User: The target is a bulb-type lectin domain-containing protein from Sphingomonas: MRVLILAALALPLLAAKSDPLAGRVAGPPQRCISLMSQQGLYIADENLILAQQSGRRIWRANTVGRCSMQSLDTLIVDVYGSQVCRNDRYRVLRTGTSIPGPYCRFESFTPYEKPPKN

The starting nanobody is: QVQLVESGGGLVQPGGSLRLSCAASGFTSGNNIMGWFRQDPGKEREFVAALSWYDDKTAYADSVKGRFTISRDNAKNTLYLQMNNPKPEDTAVYYCARQNPIASSPDLLANFYWGQGTQVTVSS

Structure prediction before any mutation:
């Protein structure tokens, strides 16, 4: 009598990390971005600060050095007028705390656009 | 503009469960940081839980870890707080919050959009 042994293979479910810049093309970095045309800057991941302009364009903020941050942290930007520019300062407020971290600086802003479909 | 409307509050017995909802509108992108805070009268708002809409990462206050679960439904643009095994100390007004992308203040309250709040009362 042949015994059929059914081995249940538990395949780990691969966690797909969403990349908001996937499929987009980087343009030349710019010194400033306008806050009048955007939702503002936010921390998307440990080394990813973004600003949504439209469904087709997202800005990535490039920073001077590395500041500790996580995707749940609050970005506090020193805003003067309607732009954020190179050398403007920001701080990171860790989620669940009340004391912002040290001052950090922006370097430039890179636009990422969806390519034309046709 | 962002609007946040909480619902699902009410009276709950210790050891029971309650689910709070926060209907969100006015998004122009699918990548937001949202959460729940709570407040007793005369006190500052206290962090409860947060979720990144970008990658579903979560964080919890130590006082609620293992009892509360934050989650979302993309199709409904709705954030949830599942409150299991609530304690009398969890009695508060619960506020839904969304990170304010133009925030420029070290003041915690100025860095979020807030809902109007929903009362949760855990009987003693």
């Amino acid at each position: 009598m042949r015994v059929l042994i059914l081995a249940a293979l538990a395949l780990p479910l691969l966690a797909a990390k969403s990349d908001p810049l996937a499929g987009r093309v980087a343009g030349p970095p710019q010194r400033c971005i306008s806050l009048m045309s955007q939702q503002g800057l936010y921390i998307a991941d440990e080394n990813l600060i973004l600003a949504q302009q439209s469904g087709r364009r997202i800005w990535r903020a490039n920073t001077v050095g590395r500041c500790s941050m996580q995707s749940l942290d609050t970005l506090i930007v020193d805003v003067y007028g309607s732009q954020v520019c190179r050398n403007d300062r920001y701080r990171v407020l860790r989620t669940g705390t009340s004391i912002p971290g040290p001052y950090c600086r922006f370097e430039s802003f890179t636009p990422y656009e969806k390519p034309p479909k046709n | 503009q962002v609007q946040l409307v909480e619902s699902g509050g009410g009276l709950v017995q210790p050891g029971g469960s309650l689910r709070l909802s926060c209907a969100a509108s006015g998004f122009t992108s699918g990548n937001n940081i949202m959460g729940w805070f709570r407040q007793d009268p005369g006190k500052e708002r206290e962090f409860v839980a947060a979720l990144s809409w970008y990658d579903d990462k979560t964080a919890y206050a130590d006082s609620v870890k293992g009892r509360f679960t934050i989650s979302r439904d993309n199709a409904k643009n709705t954030l949830y707080l599942q409150m299991n095994n609530p304690k009398p100390e969890d009695t508060a007004v619960y506020y839904c919050a969304r990170q304010n992308p133009i925030a420029s203040s070290p003041d915690l309250l100025a860095n979020f959009y807030w809902g109007q709040g929903t009362q949760v009362t855990v009987s003693s």

Expert: Every structure and outcome here is a computed prediction, with no binding measured.

User: With residues numbered sequentially along each chain, tell me plainly whether Ala103Asp+Asn111Ala helps or harms binding.

Expert: Neither, really, in the prediction, so the starting design remains the incumbent. In CDR3, Asp103 gains a backbone-to-backbone hydrogen bond with target Val77, while position 111 trades target Thr74 for Ile76. Binder Tyr54 loses target Ala44, so gains and losses may cancel.

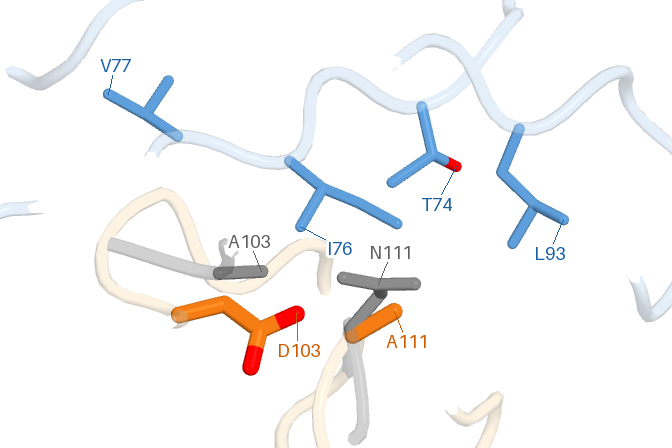
Ala103Asp+Asn111Ala near target Thr74, Ile76 and Val77, with old side chains gray, new ones orange and target residues blue. Dashes in these pictures mark polar contacts in a single prediction; the text counts only contacts that most of the models share.

User: Does Ala103Ser+Ser105Thr make a better or a worse binder?

Expert: Neither; predicted binding stays comparable, and the incumbent stands. Ser103 also bonds to target Val77 through its backbone, which seems insufficient for a gain. Thr105, like serine, only grazes target Ile76.

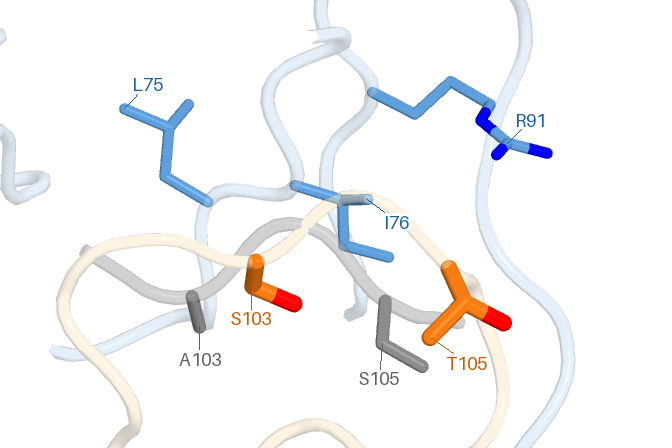
Ala103Ser+Ser105Thr beside target Leu75, Ile76 and Arg91.

User: Does Ile102Val+Phe112Tyr weaken or strengthen the association?

Expert: It is predicted to do neither, and is not kept. Both CDR3 edits are conservative: position 102 still only skims the surface around target Gly40, and the ring at 112 still brushes target Thr74.

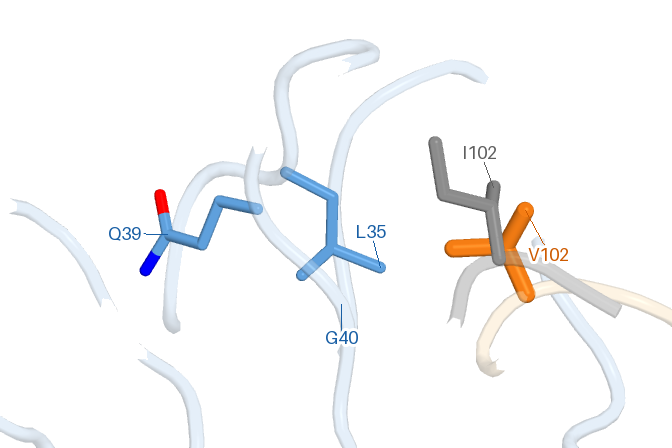
Ile102Val beside target Leu35, Gln39 and Gly40.

User: What is the expected outcome of Tyr54Trp+Thr58Lys?

Expert: Probably unchanged binding, so the incumbent stays. In CDR2, Trp54 keeps tyrosine's contact with target Pro20 but loses Ala44, and position 58 remains at the fringe of target Leu72. Binder Lys57 picks up target Ser71 without evident benefit.

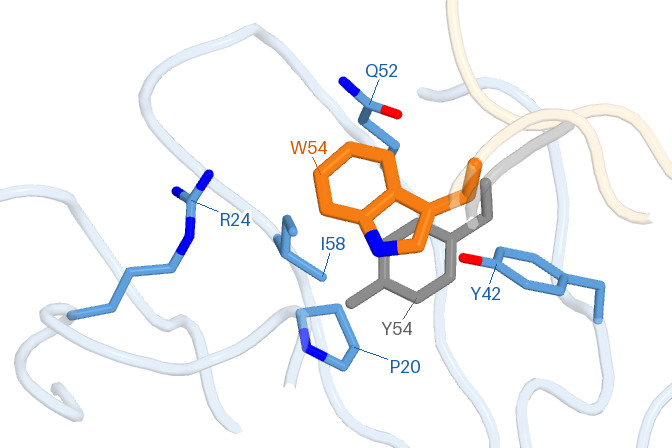
Tyr54Trp among target Pro20, Arg24 and Tyr42.

User: Does Leu51Tyr+Phe112Ala weaken or strengthen the binder's grip?

Expert: Weakens it, by prediction, and the pair is dropped. Binder Leu51 and Phe112 lie lightly against target Leu72 and Thr74, respectively, and the variant cannot be placed reliably. Such faint contacts explain little; either residue may support the nanobody's own shape.

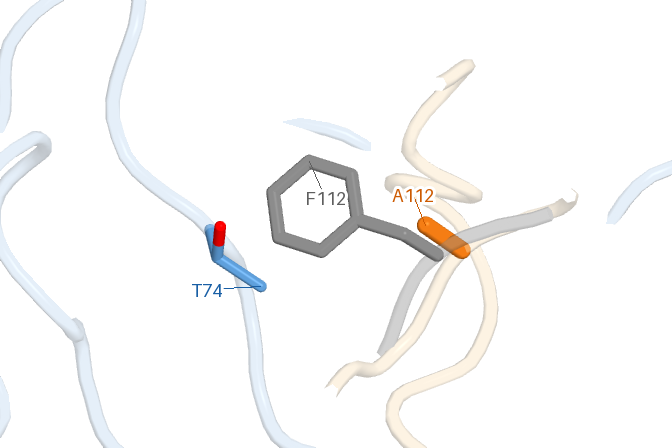
Phe112Ala near target Thr74, overlaid on the incumbent's pose.

User: Assess whether Lys57Thr+Ala103Thr damages binding.

Expert: It doesn't; predicted binding improves, making this the incumbent. Position 57 gives up a salt bridge with target Asp45. Where alanine hardly engages, Thr103 rests against target Thr74 and hydrogen-bonds to the backbones of Leu75 and Val77, while binder Leu108 meets target Leu93. Branched threonine may suit this target strand better than aspartate or serine, though neither edit is tested alone.

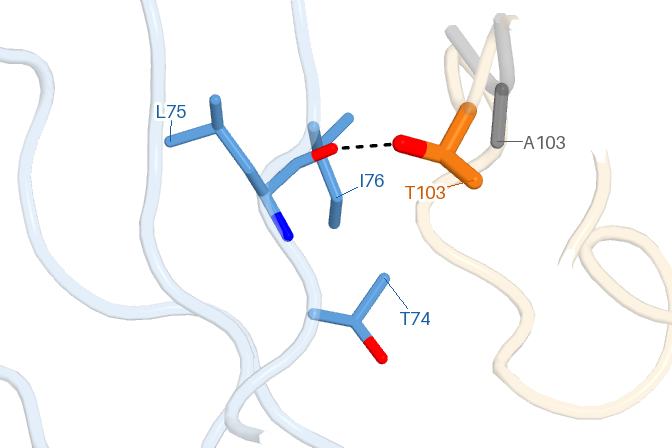
Ala103Thr beside target Thr74, Leu75 and Ile76.

User: Does Pro101Ala+Ser105His help or harm binding?

Expert: Harms it greatly in the model, so the incumbent holds. Binder Pro101 skirts target Gln39 to Leu41, and binder Ser105 grazes target Ile76; the variant has no dependable pose. Losing proline may loosen CDR3, or histidine may crowd it.

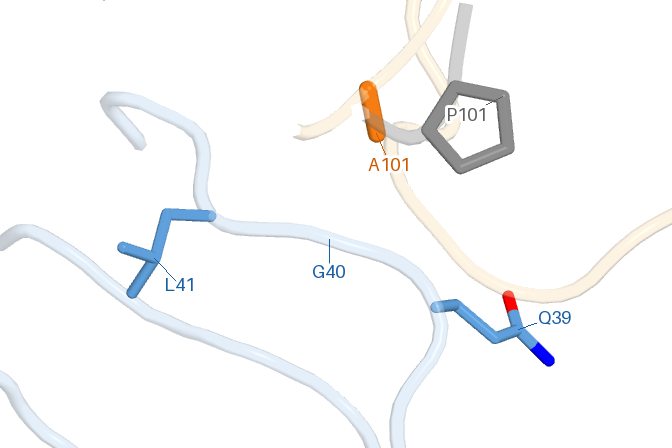
Pro101Ala near target Gln39, Gly40 and Leu41, overlaid on the incumbent's pose.

User: Is the binder better or worse with Ile33Met+Phe112Gly?

Expert: Much worse, as predicted binding goes, and both edits are discarded. Ile33 in CDR1 sits against target Leu72, and binder Phe112 brushes target Thr74. No convincing complex forms without them, perhaps because methionine fits differently or glycine leaves CDR3 too flexible.

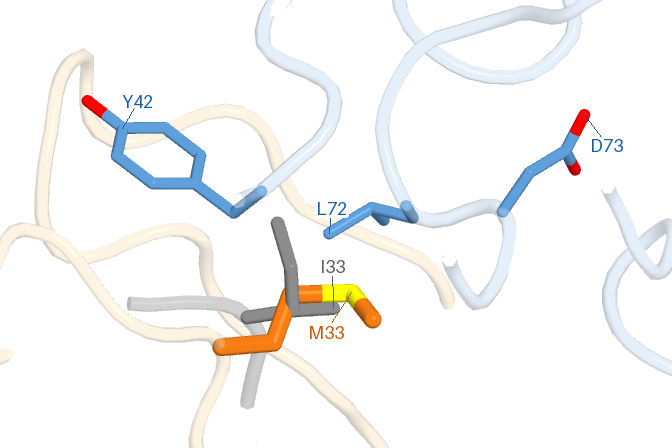
Ile33Met beside target Tyr42, Leu72 and Asp73.

User: Does Ser105Arg+Asn111Met weaken or strengthen the association?

Expert: Weakens it sharply in the prediction, leaving the incumbent in place. Binder Ser105 borders target Ile76 and binder Asn111 leans on target Thr74, but the variant's placement is uncertain. The longer side chains may lack room along this strand.

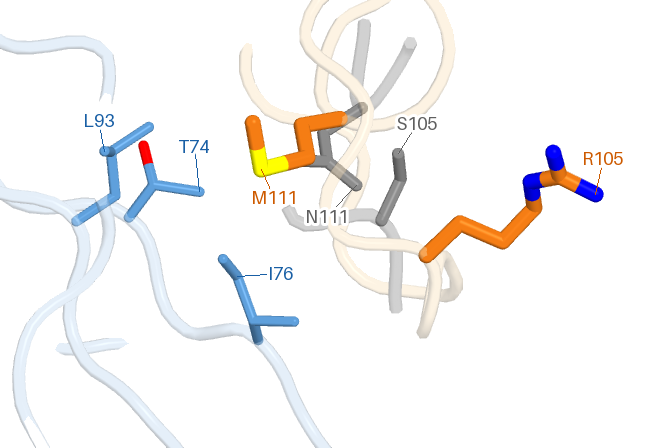
Ser105Arg+Asn111Met near target Thr74, Ile76 and Leu93.

User: What outcome is expected from Ile102Tyr?

Expert: Probably improved binding, and it becomes the incumbent. Isoleucine scarcely reaches target Leu35 and Val79, whereas tyrosine nestles among Leu35, Gly40, Leu41, Val77, Val79 and Val84, hydrogen-bonding to Gln38 and the Leu41 backbone. A ring with a polar tip appears to suit this largely hydrophobic pocket.

Neighbouring contacts shift too. Binder Gln99 gains bonds to the backbones of target Leu72 and Asp73, while binder Thr103 loses its bonds to the strand and binder Leu108 leaves target Leu93.

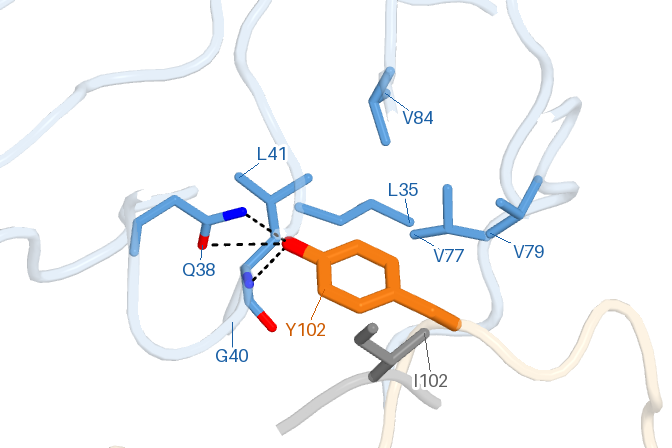
Ile102Tyr among target Leu35, Gln38, Leu41, Val77, Val79 and Val84.

User: Does Tyr102Phe+Ser104Thr loosen or tighten the grip?

Expert: Loosens it greatly, as modelled, so neither edit is kept. Phe102 retains only target Leu35 and Gly40 and loses tyrosine's hydrogen bonds. Thr104 loses serine's bonds to the backbones of target Val77 and Val79. The missing hydroxyl at 102 may matter, but either edit could be responsible.

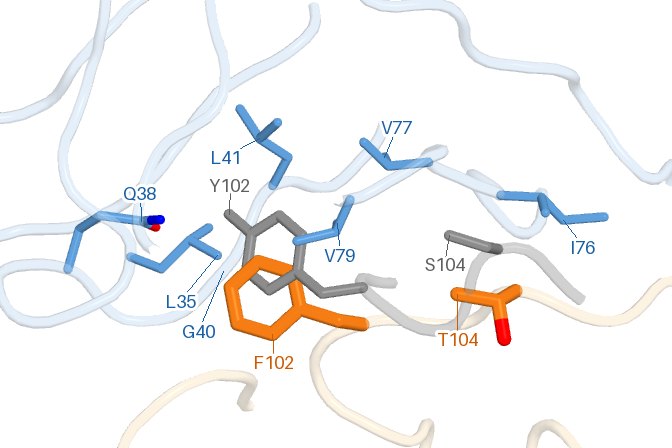
Tyr102Phe+Ser104Thr near target Leu35, Gln38, Gly40, Val77 and Val79.

User: Assess whether Asp55Thr+Ala59His damages binding.

Expert: It does; predicted binding suffers badly, and the incumbent stays. In CDR2, Asp55 and Ala59 make only glancing contact with target Pro20 and Leu72, respectively, and the variant finds no reliable pose. These contacts do not explain so large a loss.

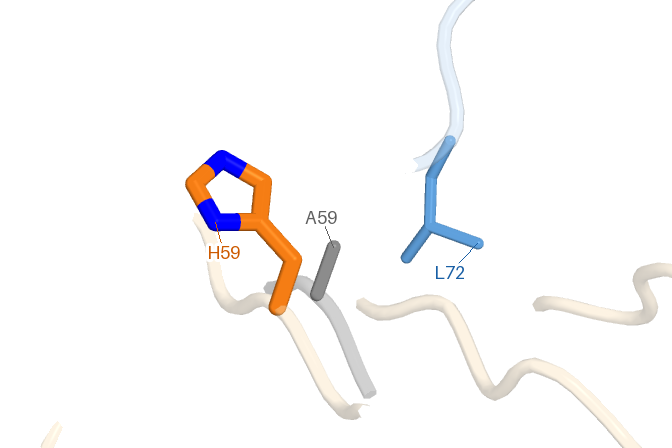
Ala59His beside target Leu72.

User: Tell me plainly whether Asp56Gly+Tyr102Phe helps or harms.

Expert: Harms predicted binding severely, so it is set aside. Binder Asp56 has no lasting target contact, binder Tyr102 fills the pocket, and the variant cannot be positioned with confidence. Another loss involving Phe102 suggests the hydroxyl matters, although glycine could also unsettle CDR2.

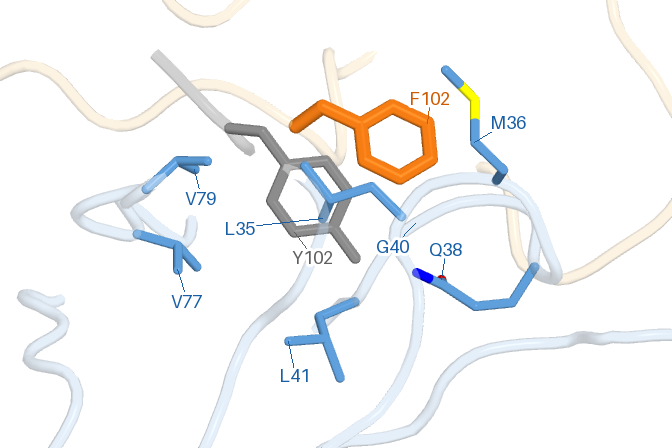
Tyr102Phe near target Leu35, Gln38 and Leu41, overlaid on the incumbent's pose.

User: Does Ala50Trp+Ser104His make a better or a worse binder?

Expert: A far better binder by prediction, and the new incumbent. Ala50 in CDR2 hardly reaches target Leu72, whereas tryptophan spans Leu72 and Thr95. His104 loses serine's bond to target Val77, keeps the one to the Val79 backbone, and lies against Val79 and Tyr80. Binder Phe47 gains target Gly96, though binder Gln99 loses its bond to target Asp73. Both new rings plausibly bury more surface, but their contributions cannot be separated.

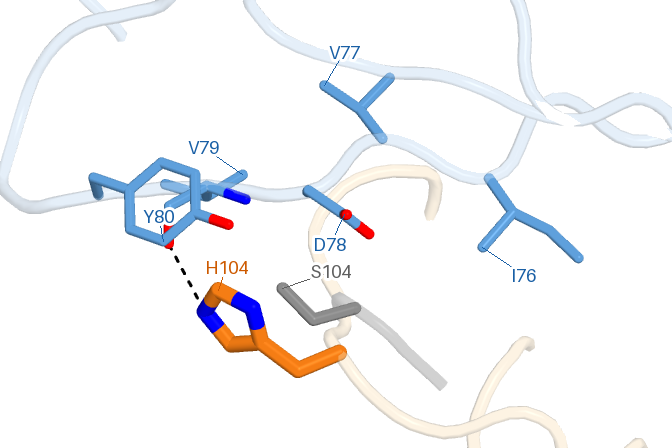
Ser104His beside target Val77, Val79 and Tyr80.

User: Does Pro101Phe weaken or strengthen the association?

Expert: Weakens it in the model, so proline stays. Pro101 contacts target Gly40 and Leu75 and shares a backbone hydrogen bond with Val77. Phenylalanine loses that bond and reaches target Leu35, Leu41 and Val77, while binder Tyr102 loses its hold on target Gln38 and Gly40. The rings seem to compete for one pocket.

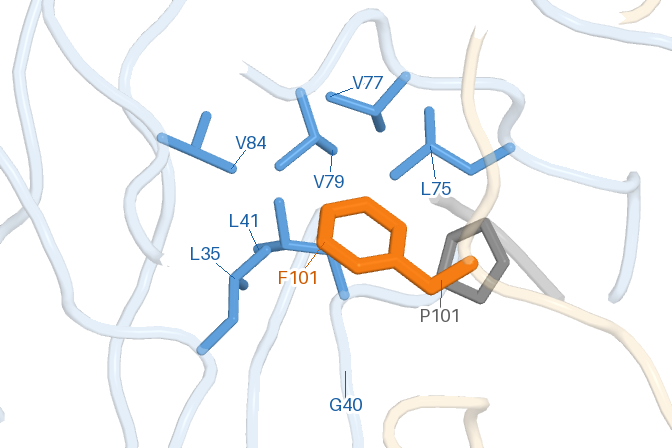
Pro101Phe among target Leu35, Gly40, Leu41 and Val77.

User: Which design is best overall?

Expert: The one carrying Ala50Trp+Lys57Thr+Ile102Tyr+Ala103Thr+Ser104His, which has a confidently modelled interface and is predicted to bind far better than the start: QVQLVESGGGLVQPGGSLRLSCAASGFTSGNNIMGWFRQDPGKEREFVAWLSWYDDTTAYADSVKGRFTISRDNAKNTLYLQMNNPKPEDTAVYYCARQNPYTHSPDLLANFYWGQGTQVTVSS

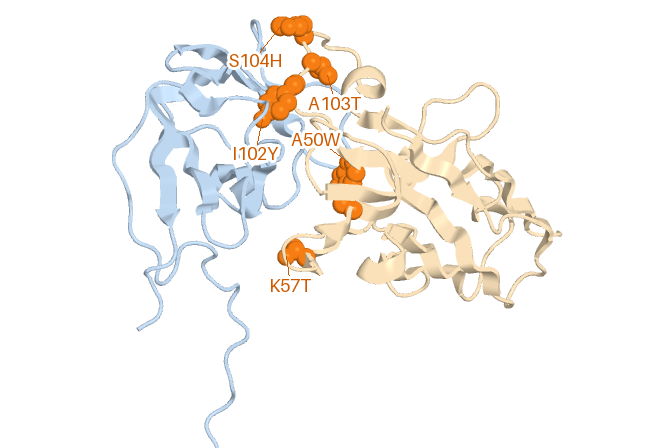
The final complex, with the target pale blue, the binder pale orange and the changed side chains as orange spheres.

User: What does this target want from a binder?

Expert: The predictions favor tyrosine at binder position 102, filling the hydrophobic pocket and bonding to target Gln38 and Leu41; this is the only gain traced to a single edit. Beside it, they favor compact Pro101 and His104, which bond to the target backbone at Val77 and Val79.

They also favor hydrophobic cover over target Leu72, Thr95 and Gly96, supplied by binder Ile33, Phe47 and Trp50, while CDR1 meets target Gln39 to Tyr42. Threonines at binder 57 and 103 are favored together, even without the salt bridge to target Asp45.

The clearest thing to avoid is a bulky ring at binder 101. On the less certain evidence of paired edits, the predictions also disfavor phenylalanine at 102, large side chains at 105, and removing the aromatic ring at 112.